# Changing a minibinder against a Roadblock/LAMTOR2 domain protein

The target is a Roadblock/LAMTOR2 domain-containing protein from Persephonella sp.

Target sequence: MKEKINEYRDLIDGLFILSSEGMMLEGYLPKGWTEENIYFGVFPVINILRNITKDTFVDITEAQDYTMVITTPDMNVFICVIGDKKKAPLGFLLTTVQEIYTAFLEKYGTKEENIKEIIERWRMNLS

Starting binder sequence: MDFDVYIIDPDGDKVEVDEDDVEEIIEESENILVIILKNGDIAIRVYNDEDGDYEYHYVEVLKKN

The predicted pose of the binder on its target:
């Protein structure tokens, strides 16, 4: 996972994997961000989503200066991709998160694919 | 009623949530408003105290057969 994640450092500002407790397992944060920012800014939304839904989801976040995409192969691990809106359009973030999701499943998982349907629908609409 | 909550359209643009699409509204906290849509998707508005601005989540949930 580490080598796959590092391939994106030039274009993707943040690419990291969180535990269900909000701890960073792998990856890197955007410049100037801290794990405290993640725990208080990102993790609360993850907790809400864990309580509302039992199924895999794709969260697309629009903030003033960045776009973020979050997904989960199960409700124990969360893959987060953050890009500068000027450098990394949403379609690229969606492709990136799908590649990391797929690599995670190949290494640790036995079942998958529902996230591909969501991402491909978005990519077709963005083209 | 103005929700001041957005979805992300297929072009990646924010579009305000239509009241007719809403199934449930949850005030999770003072800073977090959660809207469950009739199609099963979720819109979330988060107020970021550090930036003094809102962040908008659109969440697509995989549907079971």

Every structure and outcome here comes from computation, not from a laboratory measurement.

## Tyr56→Asp and Lys64→Ile

Set against the starting design, this mutant is predicted to bind far more weakly. In the starting binder, Tyr56 lies on a strand that pairs with the target, making a backbone hydrogen bond to target Glu62, while Lys64, in the following loop, forms a salt bridge with target Asp55. Isoleucine cannot make that bridge, and aspartate, a poor strand former, may also be repelled by Glu62. The mutant has no reliable modelled pose, and either change could be responsible.

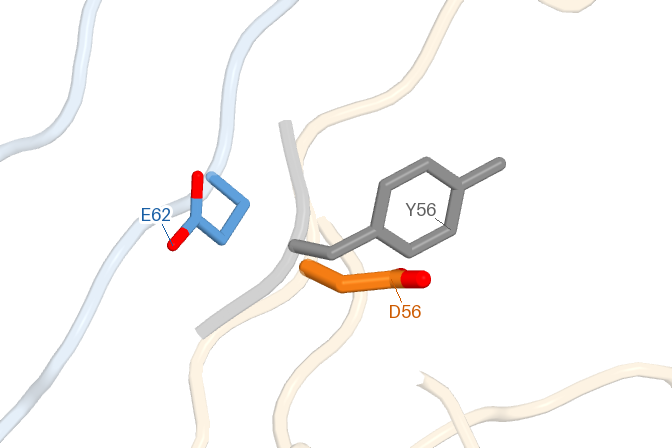
Binder Tyr56→Asp beside target Glu62, with the old side chain in gray, the new one in orange and the target in blue. These views use one predicted model apiece and draw its polar contacts as dashes; the text follows the consensus of the predictions, so the two can differ.

## Asp9→Ser and Glu55→Val

These changes seem neutral for predicted binding, so the starting design stays. Binder Val55 rests against target Ala63 as the glutamate does, but cannot keep its hydrogen bond to target Tyr66. Binder position 9 only grazes target Trp122 with either side chain. Elsewhere, binder Tyr58 gains contact with target Trp122, and binder Val61 with target Asp55. The lost hydrogen bond may be dispensable, or these gains may offset it.

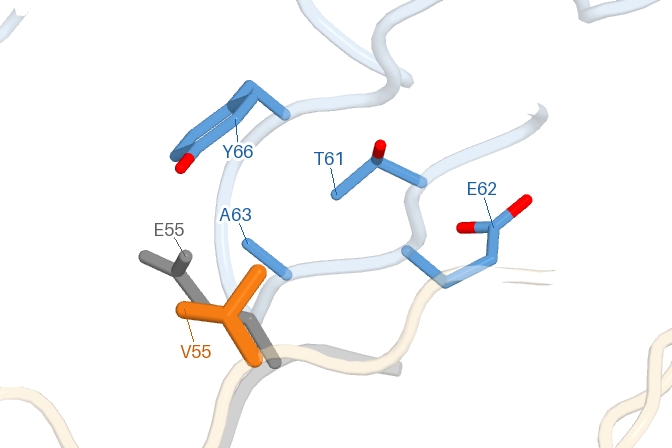
Binder Glu55→Val with target Thr61, Glu62, Ala63 and Tyr66.

## Ile8→Met and Ile44→Lys

This mutant is computed to be a much poorer binder than the best design so far. Binder Ile8 ordinarily lies against target Ile60, Glu62 and Trp122, and binder Ile44 against Leu49 on a target helix. Methionine stays hydrophobic but is longer and more flexible, whereas lysine brings a charge to a nonpolar contact. The lysine is the more obvious suspect, but the changes come together and leave no dependable pose to inspect.

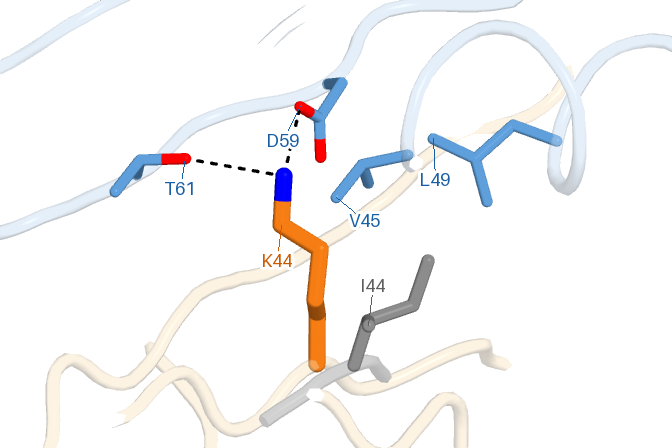
Binder Ile44→Lys with target Val45, Leu49, Asp59 and Thr61.

## Tyr58→Glu and Val59→Leu

With these changes, predicted binding comes out far weaker than for the best design so far. Both sit in the middle of the binder's pairing strand. The backbone of Tyr58 hydrogen-bonds to target Ile60, and Val59 nestles against target Leu49, Phe57 and Asp59. Glutamate puts a charge near hydrophobic target residues, and leucine adds bulk where valine already fits. Either could disturb the pairing, and no convincing complex emerges.

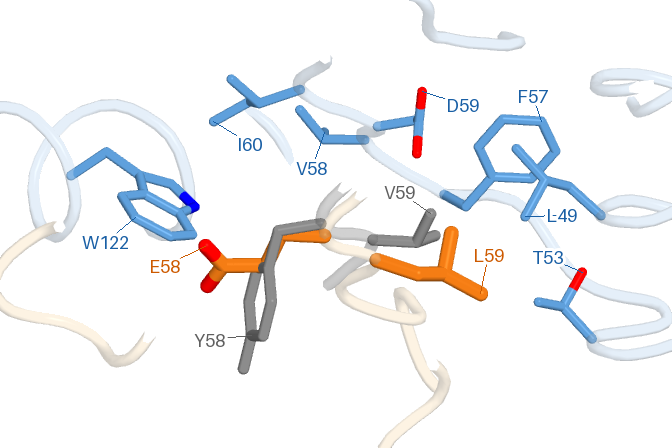
Binder Tyr58→Glu and Val59→Leu with target Leu49, Thr53, Phe57, Val58, Asp59, Ile60 and Trp122.

## Pro10→Asn and Val59→Leu

Compared with the best design so far, this mutant is expected to bind far less tightly. Binder Pro10 sits in a loop touching target Asn125, and asparagine would remove the rigidity that its ring provides. Again the mutant cannot be placed on the target with any certainty. Its sharing Leu59 with the previous mutant draws suspicion to that residue, without clearing Asn10.

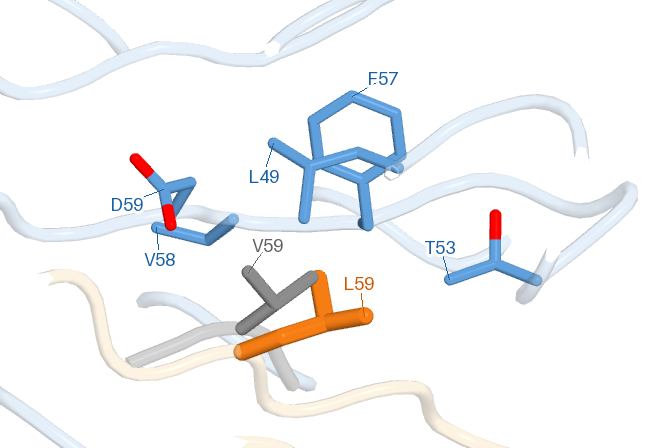
Binder Val59→Leu with target Leu49, Thr53, Phe57, Val58 and Asp59.

## Val59→Leu and Lys64→Arg

This pair appears to hurt predicted binding badly, and the pose is again unresolved. Arginine keeps the positive charge with which binder Lys64 meets target Asp55, so it is chemically a mild change. Binder Leu59 has now accompanied a large drop with each of its partners. Although it is never tested alone, the simplest inference is that the space by target Leu49 and Phe57 suits the shorter, β-branched valine.

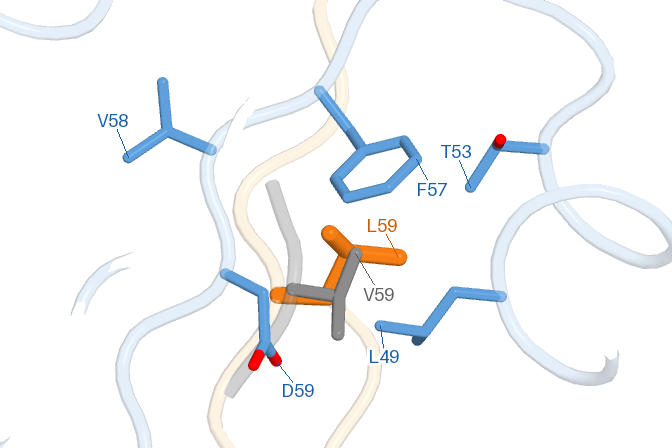
Binder Val59→Leu beside target Leu49, Thr53 and the strand residues Phe57, Val58 and Asp59.

## Asp9→Leu

This mutant is modelled as about as good a binder as the starting design, which remains in place. Binder Asp9 skims target Trp122, whereas Leu9 skims target Leu90, and neighbouring binder Pro10 gains contact with target Leu126. Exchanging a charge for a hydrophobic group probably matters little because this side chain is only on the fringe of the interface.

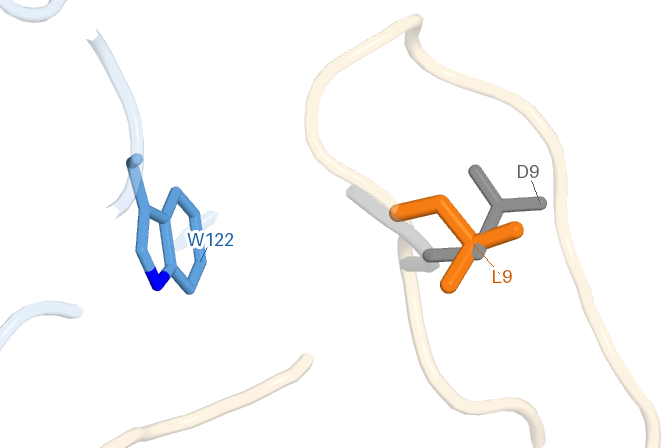
Binder Asp9→Leu near target Trp122.

## Glu60→Gln and Leu62→Ala

With this pair, predicted binding comes out about level with the best design so far, and neither change is kept. Binder Gln60 gives up the glutamate's salt bridge to target Arg121 and its hydrogen bond to Trp122, but packs against that tryptophan as well as Ile118. Binder Ala62 loses contact with target Asn114 while still reaching Thr56 and Ile118. Both positions retain their backbone hydrogen bonds, and binder Ile8 and Pro10 make new contacts with target Trp122. The salt bridge therefore looks replaceable.

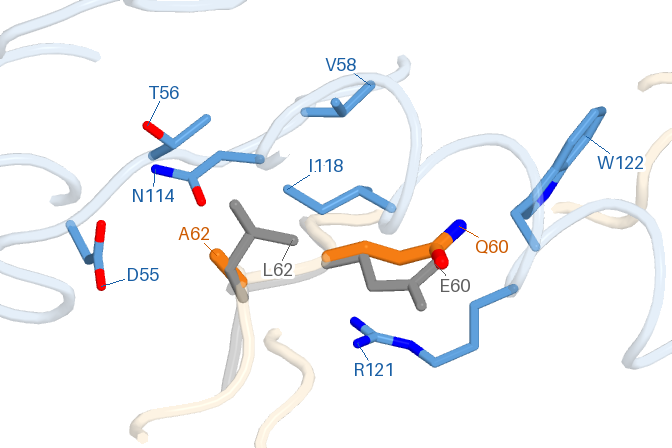
Binder Glu60→Gln and Leu62→Ala with target Asp55, Thr56, Val58, Asn114, Ile118, Arg121 and Trp122.

## Val61→Phe

Next to the best design so far, this mutant is predicted to bind much more weakly. Binder Val61, on the pairing strand, only brushes the target around Thr53 and Phe57. The phenylalanine presses against target Thr53, Asp55 and Phe57, and binder Val34 gains contact with target Ile48. These added contacts do not explain the drop. One possibility is that the ring is too bulky for the strand to sit comfortably.

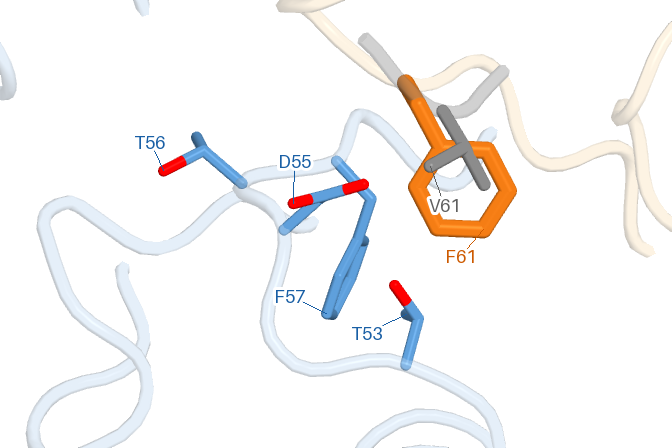
Binder Val61→Phe with target Thr53, Asp55, Thr56 and Phe57.

## Ile36→Val and Tyr58→Leu

These changes seem to damage predicted binding severely. Shortening binder Ile36 removes a faint contact with target Ile52, while binder Leu58 keeps the backbone hydrogen bond to target Ile60. Such small differences hardly account for the result. Both mutants that replace Tyr58 fare badly, hinting that its ring supports the binder's sheet or the surface near target Trp122, but each carries a second change.

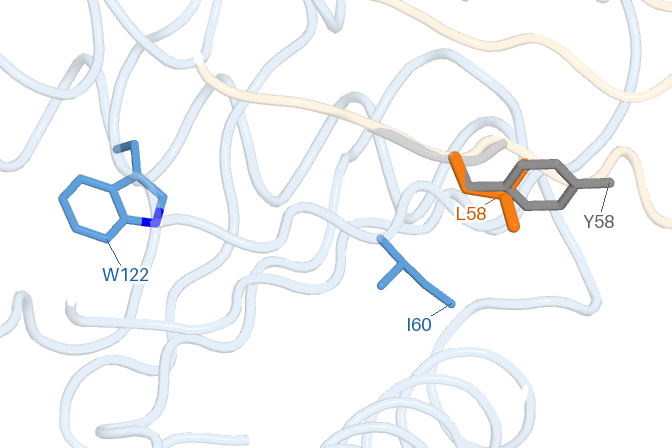
Binder Tyr58→Leu with target Ile60 and Trp122.

## Tyr56→Gln and Leu62→Phe

This mutant is computed to be a far worse binder than the best design so far. Binder Gln56 loses the backbone hydrogen bond to target Glu62 and is left only loosely in touch with that strand. Binder Phe62 keeps the leucine's contacts and adds target Ile115, while binder Ile44 gains target Val45. Fraying of the strand pair at position 56 is a plausible cause, consistent with the Asp56 mutant, though a penalty from the bulky Phe62 cannot be excluded.

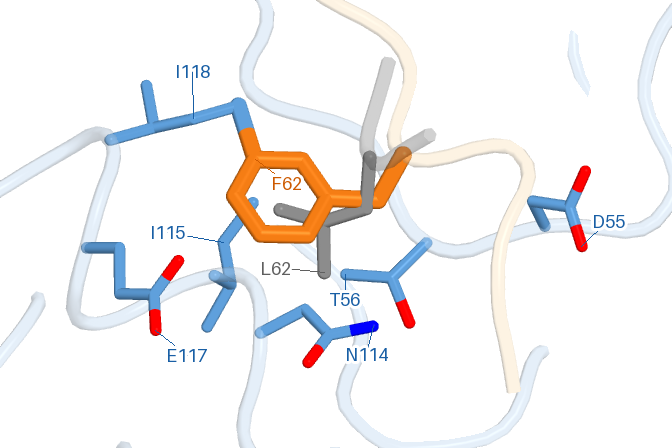
Binder Leu62→Phe with target Asp55, Thr56, Asn114, Ile115, Glu117 and Ile118.

## Glu60→Leu

With this change, predicted binding comes out stronger, and the mutant becomes the best design so far. Binder Leu60 keeps the backbone hydrogen bond to target Val58 and the contact with Ile118. In place of the glutamate's polar links to target Arg121 and Trp122, it packs against target Val58, Ile60 and Trp122. Nearby, binder Ile8 gains a backbone hydrogen bond to target Trp122, binder Pro10 meets the same residue, and binder Ile7 reaches target Leu126, although binder Leu62 stops packing against target Thr56.

This patch between a target strand and helix is largely hydrophobic. Leucine probably fills it without the cost of shielding a polar group from water, which would also explain why the earlier Gln60 mutant shows no gain.

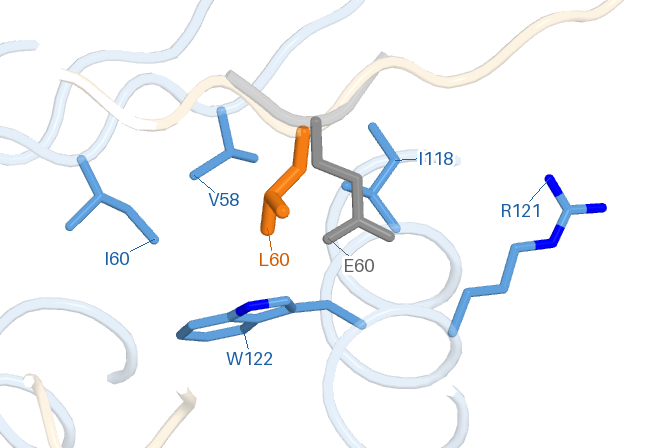
Binder Glu60→Leu with target Val58, Ile60, Ile118, Arg121 and Trp122.

## Ala43→Leu

Against the Leu60 design, this mutant is predicted to bind more weakly and is set aside. Binder position 43 lies on a strand and has no lasting contact with the target as either residue. Yet binder Leu60 loses target Ile60 and binder Ile7 loses target Leu126, while binder Ile42 gains target Leu49. The larger side chain may act indirectly, shifting the binder's own packing.

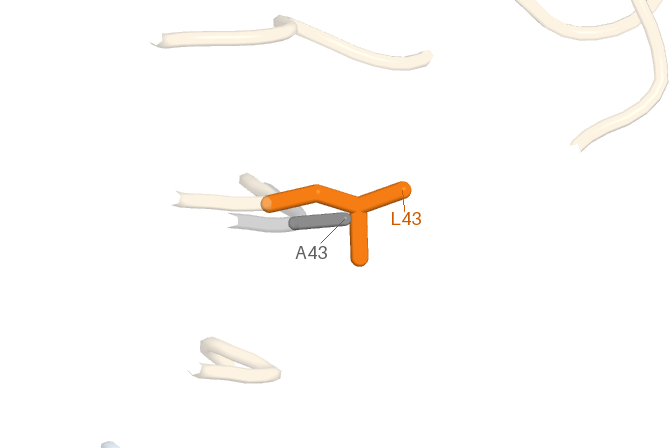
Binder Ala43→Leu, with no target residue close enough to be drawn.

## Asp9→Leu and Leu62→Asn

This pair seems to help predicted binding, and both changes join Leu60 in the best design so far. Binder Asp9 rests on target Leu126 in the Leu60 design, whereas Leu9 lightly touches target Leu90, Trp122 and Leu126; binder Ile7 loses its contact with Leu126. Binder Asn62 preserves the backbone hydrogen bond to target Thr56 and the packing on Ile118.

The contacts offer no clear explanation, though asparagine may suit the polar surroundings of this loop. Leu9 alone is neutral in the starting design, but that is a different background, so neither change can take the credit.

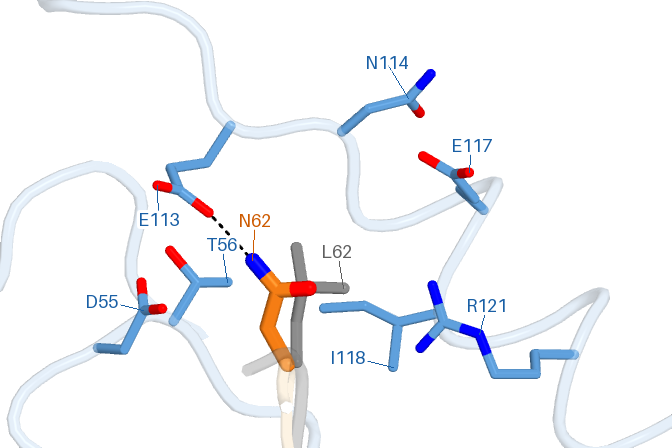
Binder Leu62→Asn with target Asp55, Thr56, Glu113, Asn114, Glu117, Ile118 and Arg121.

## Met1→Ser and Asp18→Thr

This mutant is modelled as a better binder than the best design so far, and both changes are kept. Both positions lie in binder loops and make no steady contact with the target before or after. The difference at the interface is that binder Asn62 now packs against target Asp55. Any benefit is presumably indirect, and the contacts do not reveal its source.

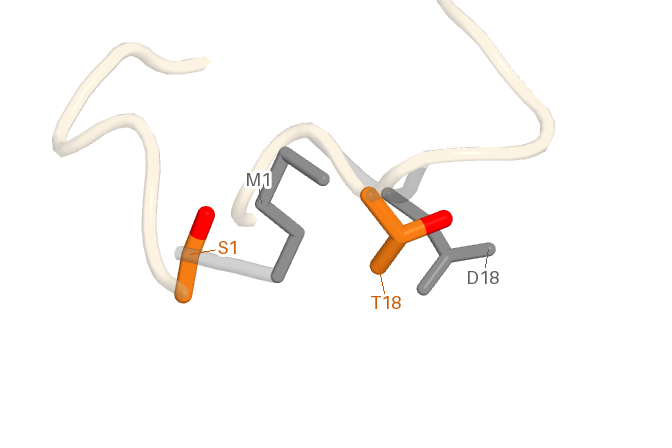
Binder Met1→Ser and Asp18→Thr, with the old binder laid onto the new pose and no target residue close enough to be drawn.

## Val46→Ile

With this change, predicted binding comes out weaker than for the best design so far, so valine stays. Binder Val46 just reaches target Val45, and isoleucine packs against it more fully. However, binder Ile44 loses target Leu49 and binder Val61 loses target Thr53. The extra methyl group may hold the binder's sheet slightly away from this target helix.

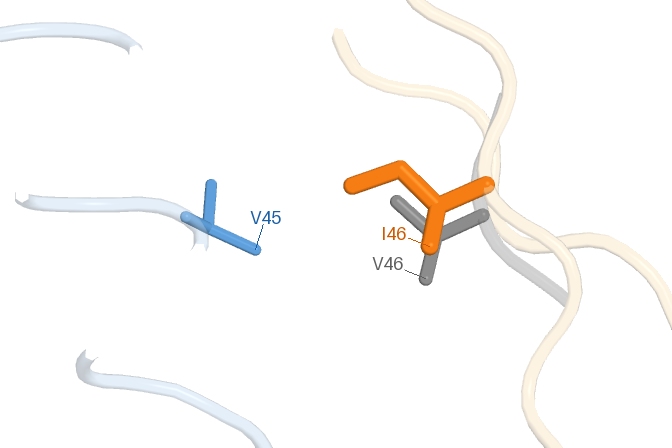
Binder Val46→Ile beside target Val45.

## What the predictions favor

The best design overall carries Met1→Ser, Asp9→Leu, Asp18→Thr, Glu60→Leu and Leu62→Asn. It has a confidently modelled interface and is predicted to bind far better than the starting design.

Final binder sequence: SDFDVYIILPDGDKVEVTEDDVEEIIEESENILVIILKNGDIAIRVYNDEDGDYEYHYVLVNKKN

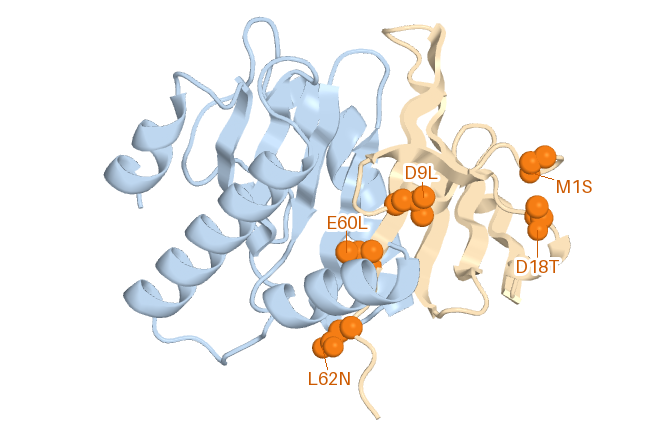
The final complex, with the target in pale blue, the binder in pale orange and the side chains that differ from the start as orange spheres.

The predictions favor a binder that pairs a strand with the target's, through backbone hydrogen bonds from binder Tyr56, Tyr58, Leu60 and Asn62 to target Glu62, Ile60, Val58 and Thr56, respectively. Binder His57 adds hydrogen bonds to target Asp59 and Thr61. The tyrosines are safest retained, although neither is replaced in isolation.

The clearest preference is for a hydrophobic side chain at binder position 60, where leucine meets target Val58, Ile60, Ile118, Ile119 and Trp122, with binder Ile8 and Pro10 packing nearby. On the strand's other face, compact valines suit binder positions 59 and 61, and binder Ile32 and Ile44 cover target Ile48 and Leu49. Polar groups fit at the edge, where binder Asn62 hydrogen-bonds to target Asp55 and binder Lys64 forms a salt bridge with it.

The predictions disfavor extra bulk at binder positions 43, 46 and 61, and very probably at 59, even where it adds contacts. Less certainly, they warn against new charges at binder positions 44, 56 and 58. This target appears to want an undisturbed strand pairing, flanked by hydrophobic side chains no larger than the space allows.